A proline on a strand of PilZ, a pilus assembly protein from Myxococcia, offers binders a small, rigid nonpolar surface among charged neighbours. Here a nanobody aimed at that site is mutated, each round starting from the running best. Structures and outcomes are all computed, so every statement about binding is a prediction from a modelled interface.

Target sequence: MGDRRDSPRIPLALLVRYPEVGGSFEERGGDVGLGGVYFEERFEPQGAGVELRFKLPTLQEEVRCLGEILRVSDEGEGVFGVHARFEELPSETERALARFIDDNELSRS

Starting nanobody: QVQLVESGGGLVQAGGSLRLSCAASGSISSIAVIGWYRQAPGKQRELVAAILRRGRTYYADSVKGRFTLSRDNAKNTVYLQMNSLKPEDTAVYYCNVAGLSSYWGQGTQVTVSS

Predicted structure:
Amino acid sequence: MGDRRDSPRIPLALLVRYPEVGGSFEERGGDVGLGGVYFEERFEPQGAGVELRFKLPTLQEEVRCLGEILRVSDEGEGVFGVHARFEELPSETERALARFIDDNELSRS
Amino acid sequence: QVQLVESGGGLVQAGGSLRLSCAASGSISSIAVIGWYRQAPGKQRELVAAILRRGRTYYADSVKGRFTLSRDNAKNTVYLQMNSLKPEDTAVYYCNVAGLSSYWGQGTQVTVSS
């Protein structure tokens, strides 16, 4: 397994919802990479799953998928960083994500 | 929906500085991610910097260490401070909601002479 800290991440608005809570999807700022997402929260998630929706310019349909929360970091000032991997993405979605990342690569600072 | 308008471009010598502004018609605290993009003649528009609502910033390698994003929620404005400018930074600069907006403003021209 390679080191994923340096993997390309593209900042993107995400819609998130937690299966155990339900309700409306809420917009969060974050980033997306080939294997998953990062997003900012105001609380520590209680479960291991998150529902994700986001749009890529390289794909006509909105991406809708599940993520597994791997880590929650305390970033101070009441902000928690949630790191989740994609459970499973269709091949078309994976290719569209790869093209999006290639076109827009940035590093977090 | 919040409108974003760019300003602050101009002509500057290499090594100089400019500060671009991205002014919102409403509260920028409601916008999850704001990105700065640039497009040089004959090239595709590229994302060069972005800032999340809670302040985390992202930079393209070509501008990292020279460009700095900040936001002023009281003025509903995001700033891009561009230092150590190079001729390669010459482009029209745009700010937009990162990822999903199809609307692009007129942008603000930055021209860096050698």
């Amino acid at each position: 397994m390679g080191d994923r800290r340096d993997s390309p991440r593209i900042p993107l608005a995400l819609l998130v919802r937690y299966p155990e809570v339900g309700g409306s999807f809420e917009e969060r700022g974050g980033d997306v990479g080939l294997g998953g997402v990062y997003f900012e929260e105001r609380f520590e998630p209680q479960g291991a799953g998150v529902e994700l929706r986001f749009k890529l310019p390289t794909l006509q349909e909105e991406v809708r998928c599940l993520g597994e929360i791997l880590r929650v970091s305390d970033e101070g000032e009441g902000v928690f960083g949630v790191h989740a991997r994609f459970e499973e993405l269709p091949s078309e979605t994976e290719r569209a994500l790869a093209r999006f990342i290639d076109d827009n690569e940035l590093s977090r600072s | 929906q919040v409108q974003l308008v760019e300003s602050g471009g101009g002509l500057v010598q290499a090594g100089g500085s400019l500060r671009l502004s991205c002014a919102a018609s409403g509260s920028i605290s409601s916008i999850a991610v704001i990105g700065w993009y640039r497009q040089a003649p004959g090239k595709q528009r590229e994302l060069v910097a972005a800032i999340l609502r809670r302040g985390r910033t992202y930079y393209a390698d070509s501008v990292k260490g020279r460009f700095t994003l900040s936001r002023d929620n009281a003025k509903n404005t995001v700033y891009l401070q561009m230092n150590s400018l190079k001729p390669e930074d010459t482009a029209v600069y745009y700010c937009n909601v990162a990822g999903l907006s199809s609307y692009w403003g007129q942008g603000t021209q930055v021209t860096v002479s050698s």

Numbering runs sequentially along each chain, with no antibody scheme. At the start, the binder's L47, A50 and Y58 surround that proline, the target's P11. CDR2 supplies most of the contacts, and CDR1 rests alongside.

## Round 1: A hydroxyl in CDR2

Q: What does Y58F do?

A: The design ranks far worse. The binder's Y58 lies against the target's P11, D31, L106 and R108 and hydrogen bonds to D31. Phenylalanine keeps the ring but lacks the hydroxyl, and the binder no longer docks convincingly, suggesting that this bond anchors it.

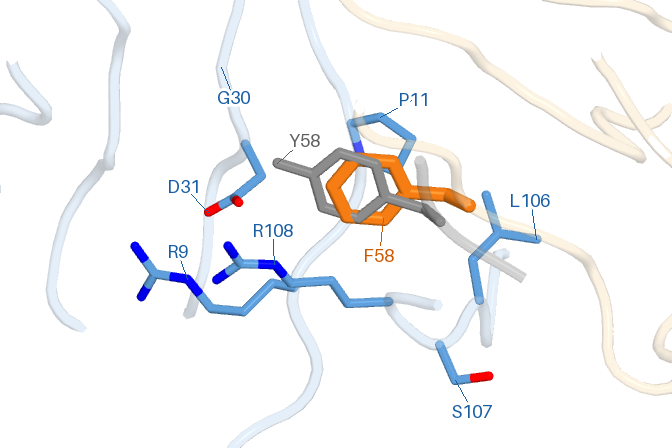
Y58F near the target's P11, D31 and L106, with the old side chain gray, the new one orange and target residues blue. Only one of the repeated predictions is pictured each time, with dashes for its possible hydrogen bonds; a bond that most other predictions lack is treated as absent in the text.

## Round 2: Shorter side chains

Q: How does L52G + R56Q fare?

A: The modelled interface deteriorates. The binder's L52 covers the target's G29, G30 and E40, while its R56 hydrogen bonds to Y38 and forms a salt bridge with E75. Both sets of contacts vanish as the pose shifts, leaving G52 grazing the target's P11 and Q56 resting against it. Either mutation could be responsible.

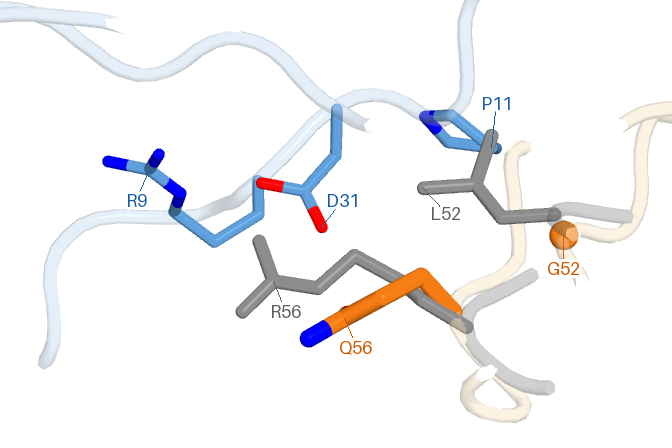
L52G + R56Q near the target's R9, P11 and D31, with the old binder overlaid on the new pose.

## Round 3: CDR2 and CDR3

Q: What comes of Y59F + A98Q?

A: It ranks better and becomes the running best. The binder's F59 keeps the tyrosine's backbone hydrogen bond to the target's S107. Its Q98 reaches further than alanine, touching the target's L12 and hydrogen bonding to the P11 backbone. That reach may explain the gain, though neither mutation is tested alone.

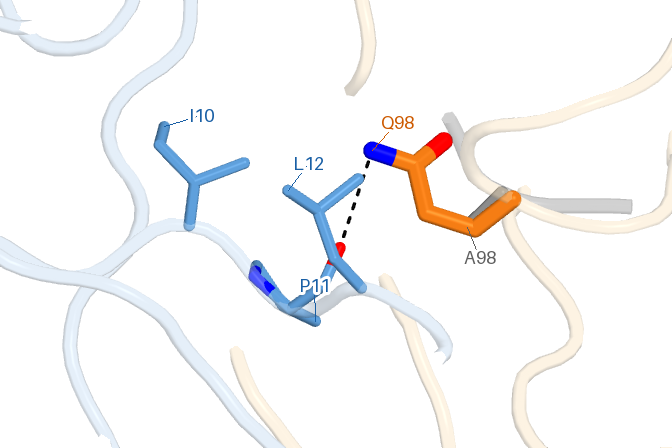
A98Q beside the target's I10, P11 and L12.

## Round 4: An amide at 58

Q: What happens with Y58N?

A: Predicted binding is much weaker, and no reliable pose emerges. Asparagine can donate a hydrogen bond, but it probably cannot span the gap to the target's D31 or cover P11 as the ring does.

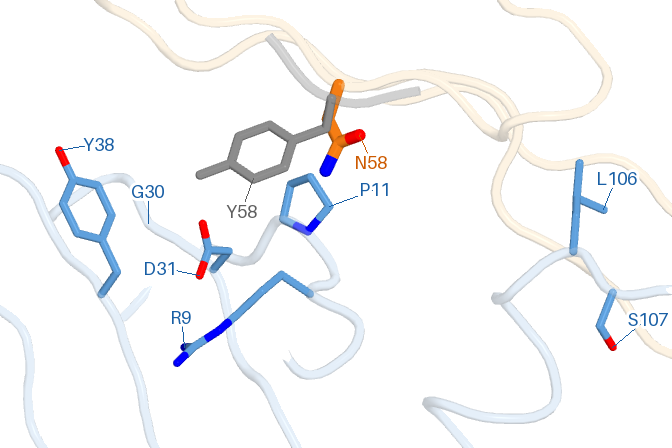
Y58N among the target's P11, D31, Y38 and L106.

## Round 5: Polar side chains

Q: Where does V33H + L52Q land?

A: Far below the running best, with no dependable placement. The binder's V33 sits against the target's P11, L12 and A13, and its L52 against the glycine pair. Burying polar groups on these surfaces is plausibly costly, but the two effects cannot be separated.

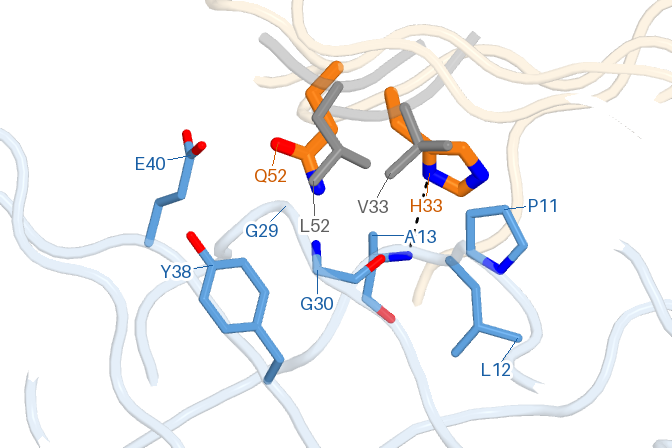
V33H + L52Q with the target's P11, L12, A13, G29, G30 and E40.

## Round 6: A charge in CDR3

Q: Does Q98R change anything?

A: The design ranks about the same, so Q98 stays. Arginine reproduces glutamine's contact with the target's L12 and its hydrogen bond to the P11 backbone. The added charge brings no evident benefit.

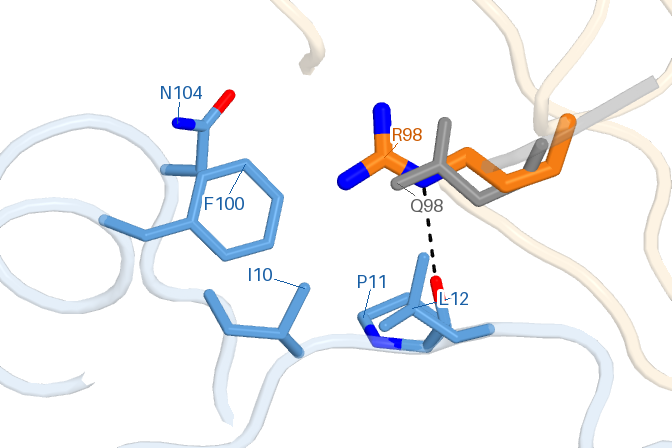
Q98R near the target's I10, P11 and L12.

## Round 7: An indole at 56

Q: What is the effect of R56W?

A: It is predicted to destabilize the complex severely, leaving the docking uncertain. Arginine hydrogen bonds to the target's Y38 and pairs with E75, although it also sits near the like-charged R108. A rigid, neutral indole probably fits poorly where that flexible chain runs.

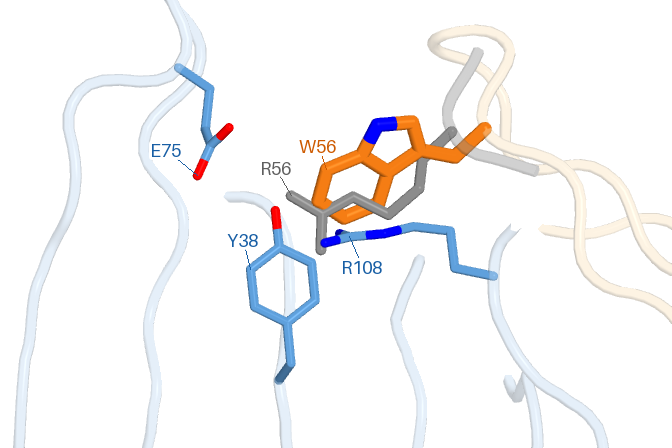
R56W beside the target's Y38, E75 and R108.

## Round 8: Leucine and aspartate

Q: How does Y58L + L100D rank?

A: Far worse, and the pose shifts. The binder's L58 still touches the target's D31 but loses the hydrogen bond and the contact with P11. Its D100 gives up leucine's contact with the target's K55 and just brushes E27, another acid. Either change could contribute.

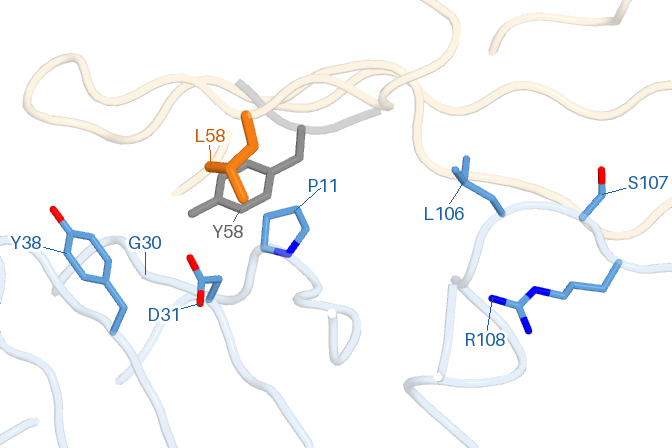
Y58L with the target's P11, D31, L106 and R108.

## Round 9: Methionines

Q: What follows from V33M + F59M?

A: The modelled interface deteriorates sharply. The binder's M33 retains the target's P11 and L12 but loses A13, and its M59 loses the backbone bond to S107. The hydrogen bond from the binder's Q98 also goes. Flexible methionines may seat these loops less well.

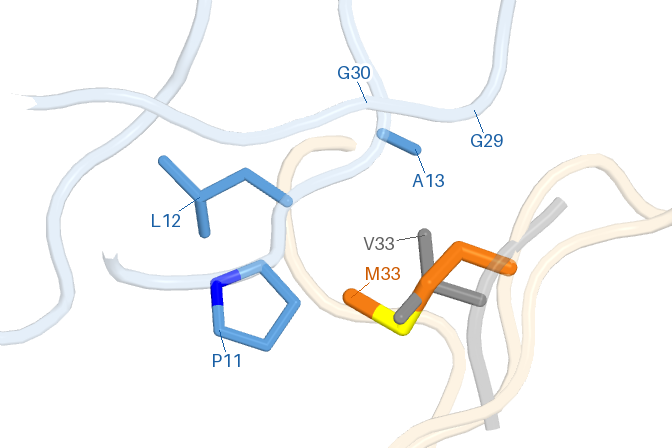
V33M against the target's P11, L12 and A13.

## Round 10: Glycine in, glycine out

Q: What does R54G + G99S do?

A: Predicted binding is stronger, and both mutations are carried forward. The binder's G54 sheds arginine's packing against the target's E40 and V79 but keeps the backbone hydrogen bond to E40. Its S99 only skims the target's E27, while neighbouring L100 gains a backbone hydrogen bond to E27 and Q98 loses its bond to P11. The credit cannot be divided.

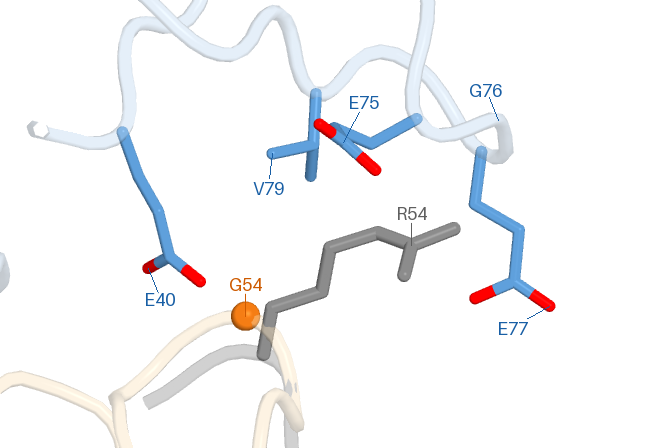
R54G near the target's E40, E75 and V79.

## Round 11: Hydroxyls in CDR2

Q: How does L52T + R56Y compare?

A: It scores far below the running best. The binder's T52 hydrogen bonds to the target's E40, and its Y56 to E75. However, position 52 stops covering the target's G29 and G30, and the bonds from binder R56 to Y38 and binder L100 to E27 disappear. The new bonds apparently do not compensate.

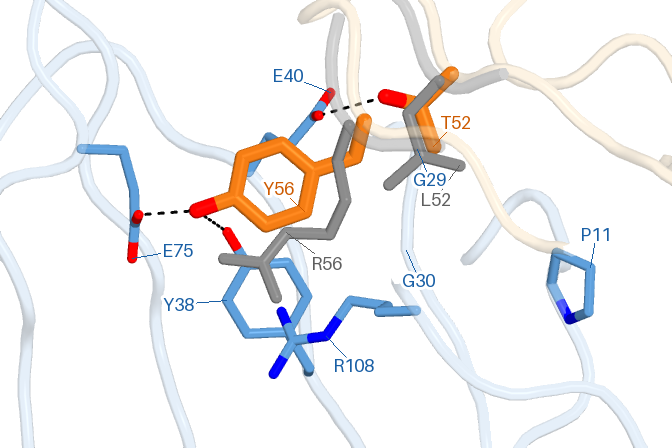
L52T + R56Y with the target's G29, G30, Y38, E40 and E75.

## Round 12: An amide at 54

Q: What about G54N?

A: The design ranks worse. Asparagine keeps the backbone bond to the target's E40, adds a side-chain bond to it and touches V79, so these contacts do not explain the drop. Perhaps the turn prefers glycine's freedom, or the binder's R53, now near the target's R42, meets repulsion.

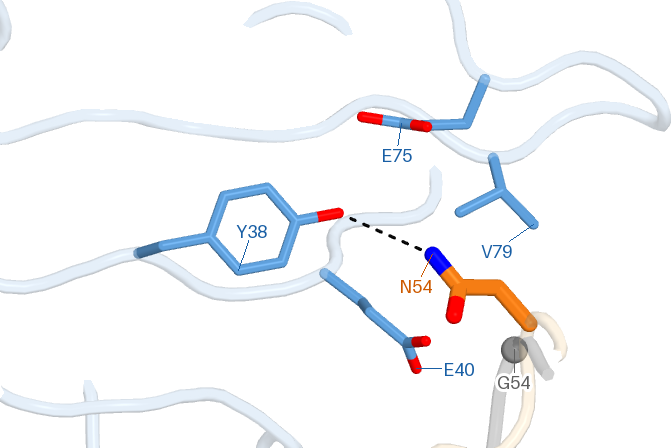
G54N beside the target's E40 and V79.

## Round 13: A ring and a serine

Q: Where does L52F + G54S end up?

A: Below the running best. The binder's F52 keeps leucine's contacts and adds the target's P11. Its S54 bonds to the target's E40 through the side chain instead of the backbone, and its L100 loses the bond to E27. Those lost backbone bonds may outweigh the extra packing.

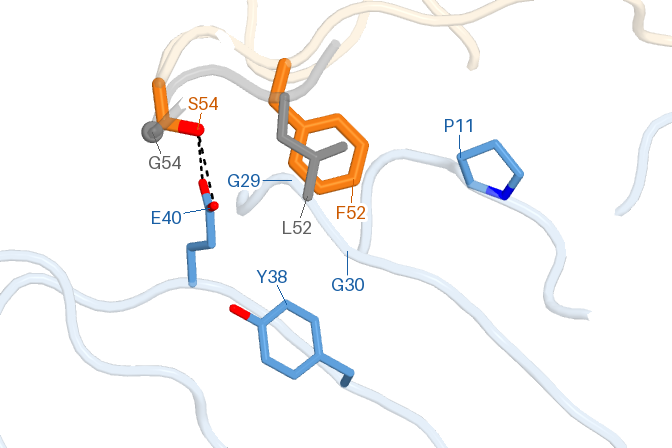
L52F + G54S with the target's P11, G29, G30 and E40.

## Round 14: Tyrosine at 52

Q: What is the result of L52Y?

A: Predicted binding is far weaker, with no trustworthy pose. Leucine fits over the target's G29 and G30, beside E40. Since phenylalanine still docks there in round 13, albeit with a second mutation, the hydroxyl's extra length or polarity may be the obstacle.

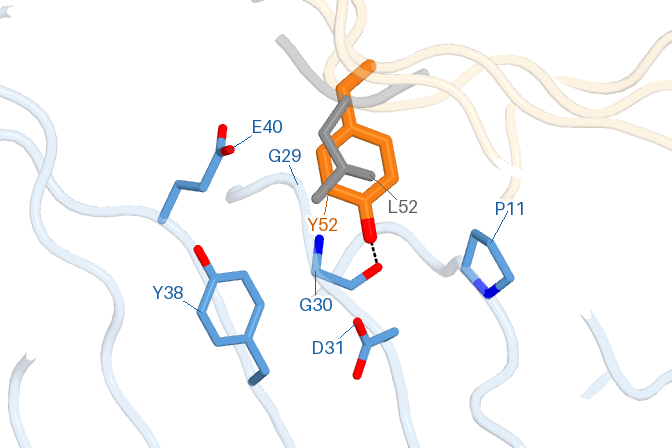
L52Y near the target's G29, G30, D31 and E40.

## Round 15: Around the proline

Q: How does A50T + Y58L fare?

A: It is predicted to destabilize the complex greatly. The binder's T50 touches the target's P11 as alanine does, but its L58 loses both P11 and the hydrogen bond to D31. Binder CDR1 also slips off the target's E27 and A13. Losing the tyrosine is the likelier cause, given rounds 1 and 4.

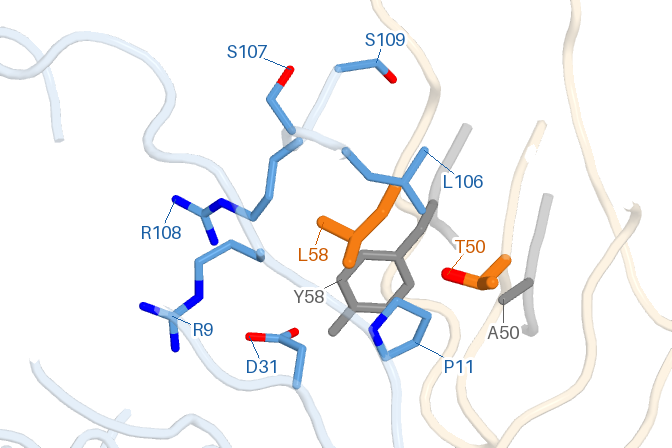
A50T + Y58L with the target's R9, P11, D31 and L106.

## Round 16: A ring in CDR3

Q: What does Q98Y bring?

A: The ranking is essentially unchanged, and glutamine stays. Tyrosine settles against the target's L12, which Q98 by now only grazes, while the binder's L100 loses its bond to E27. The gain and loss may cancel.

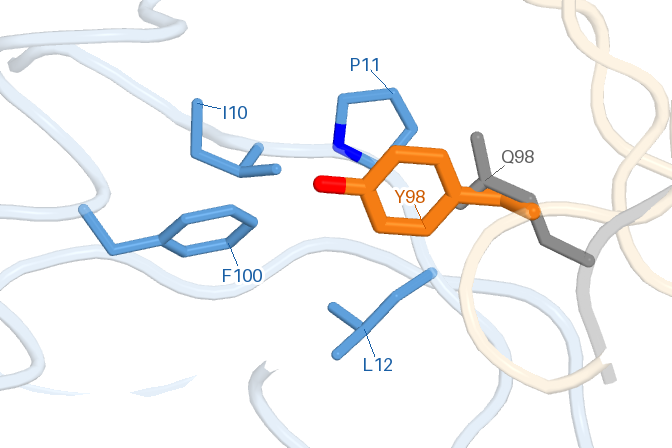
Q98Y beside the target's I10, P11 and L12.

## Round 17: Isoleucine at 57

Q: What happens with T57I?

A: The modelled interface improves, and the mutation is kept. The binder's T57 hydrogen bonds to the target's S109 in the starting design, but here neither it nor isoleucine makes a lasting contact. The binder's L100 gains packing against the target's E27, yet the contacts offer no direct explanation.

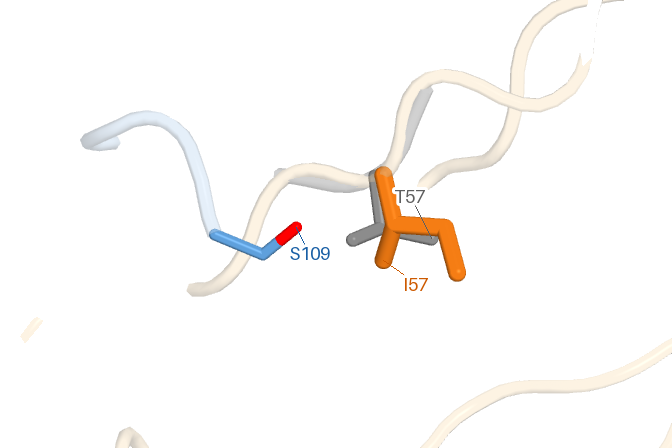
T57I near the target's S109.

## The final design

The overall best carries R54G + T57I + Y59F + A98Q + G99S. It ranks far better than the start, with a confidently predicted interface.

Final nanobody: QVQLVESGGGLVQAGGSLRLSCAASGSISSIAVIGWYRQAPGKQRELVAAILRGGRIYFADSVKGRFTLSRDNAKNTVYLQMNSLKPEDTAVYYCNVQSLSSYWGQGTQVTVSS

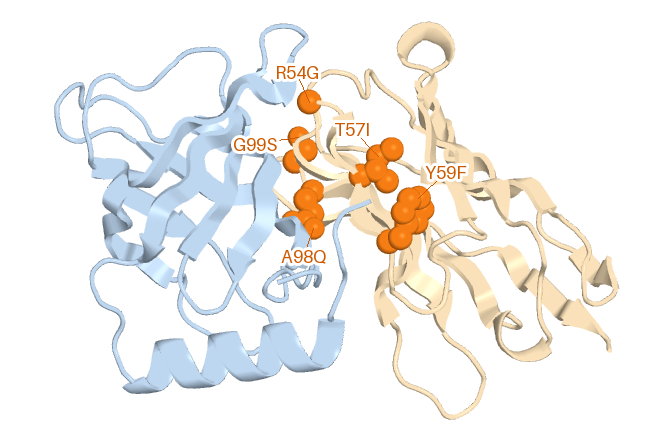
The final complex, with the target pale blue, the binder pale orange and side chains that differ from the start as orange spheres.

## What this target wants

Above all, the predictions favor tyrosine at binder position 58, with its ring on the target's P11 and its hydroxyl bonded to D31. Around it they favor modest nonpolar side chains: binder L47 and A50 at the target's P11, V33 at L12 and A13, and L52 over G29 and G30. Arginine remains the preferred choice at binder position 56, against the target's Y38, although its salt bridge is absent from the final model.

Backbone hydrogen bonds complete the interface, from binder G54 to the target's E40 and binder L100 to E27. Binder position 98 accepts glutamine, arginine or tyrosine beside the target's L12, and isoleucine is favored over threonine at 57 for unclear reasons.

The predictions argue against replacing the binder's Y58, putting aromatic rings at 52 or 56, or giving 54 a polar side chain. An extra hydrogen bond is no guarantee of stronger predicted binding.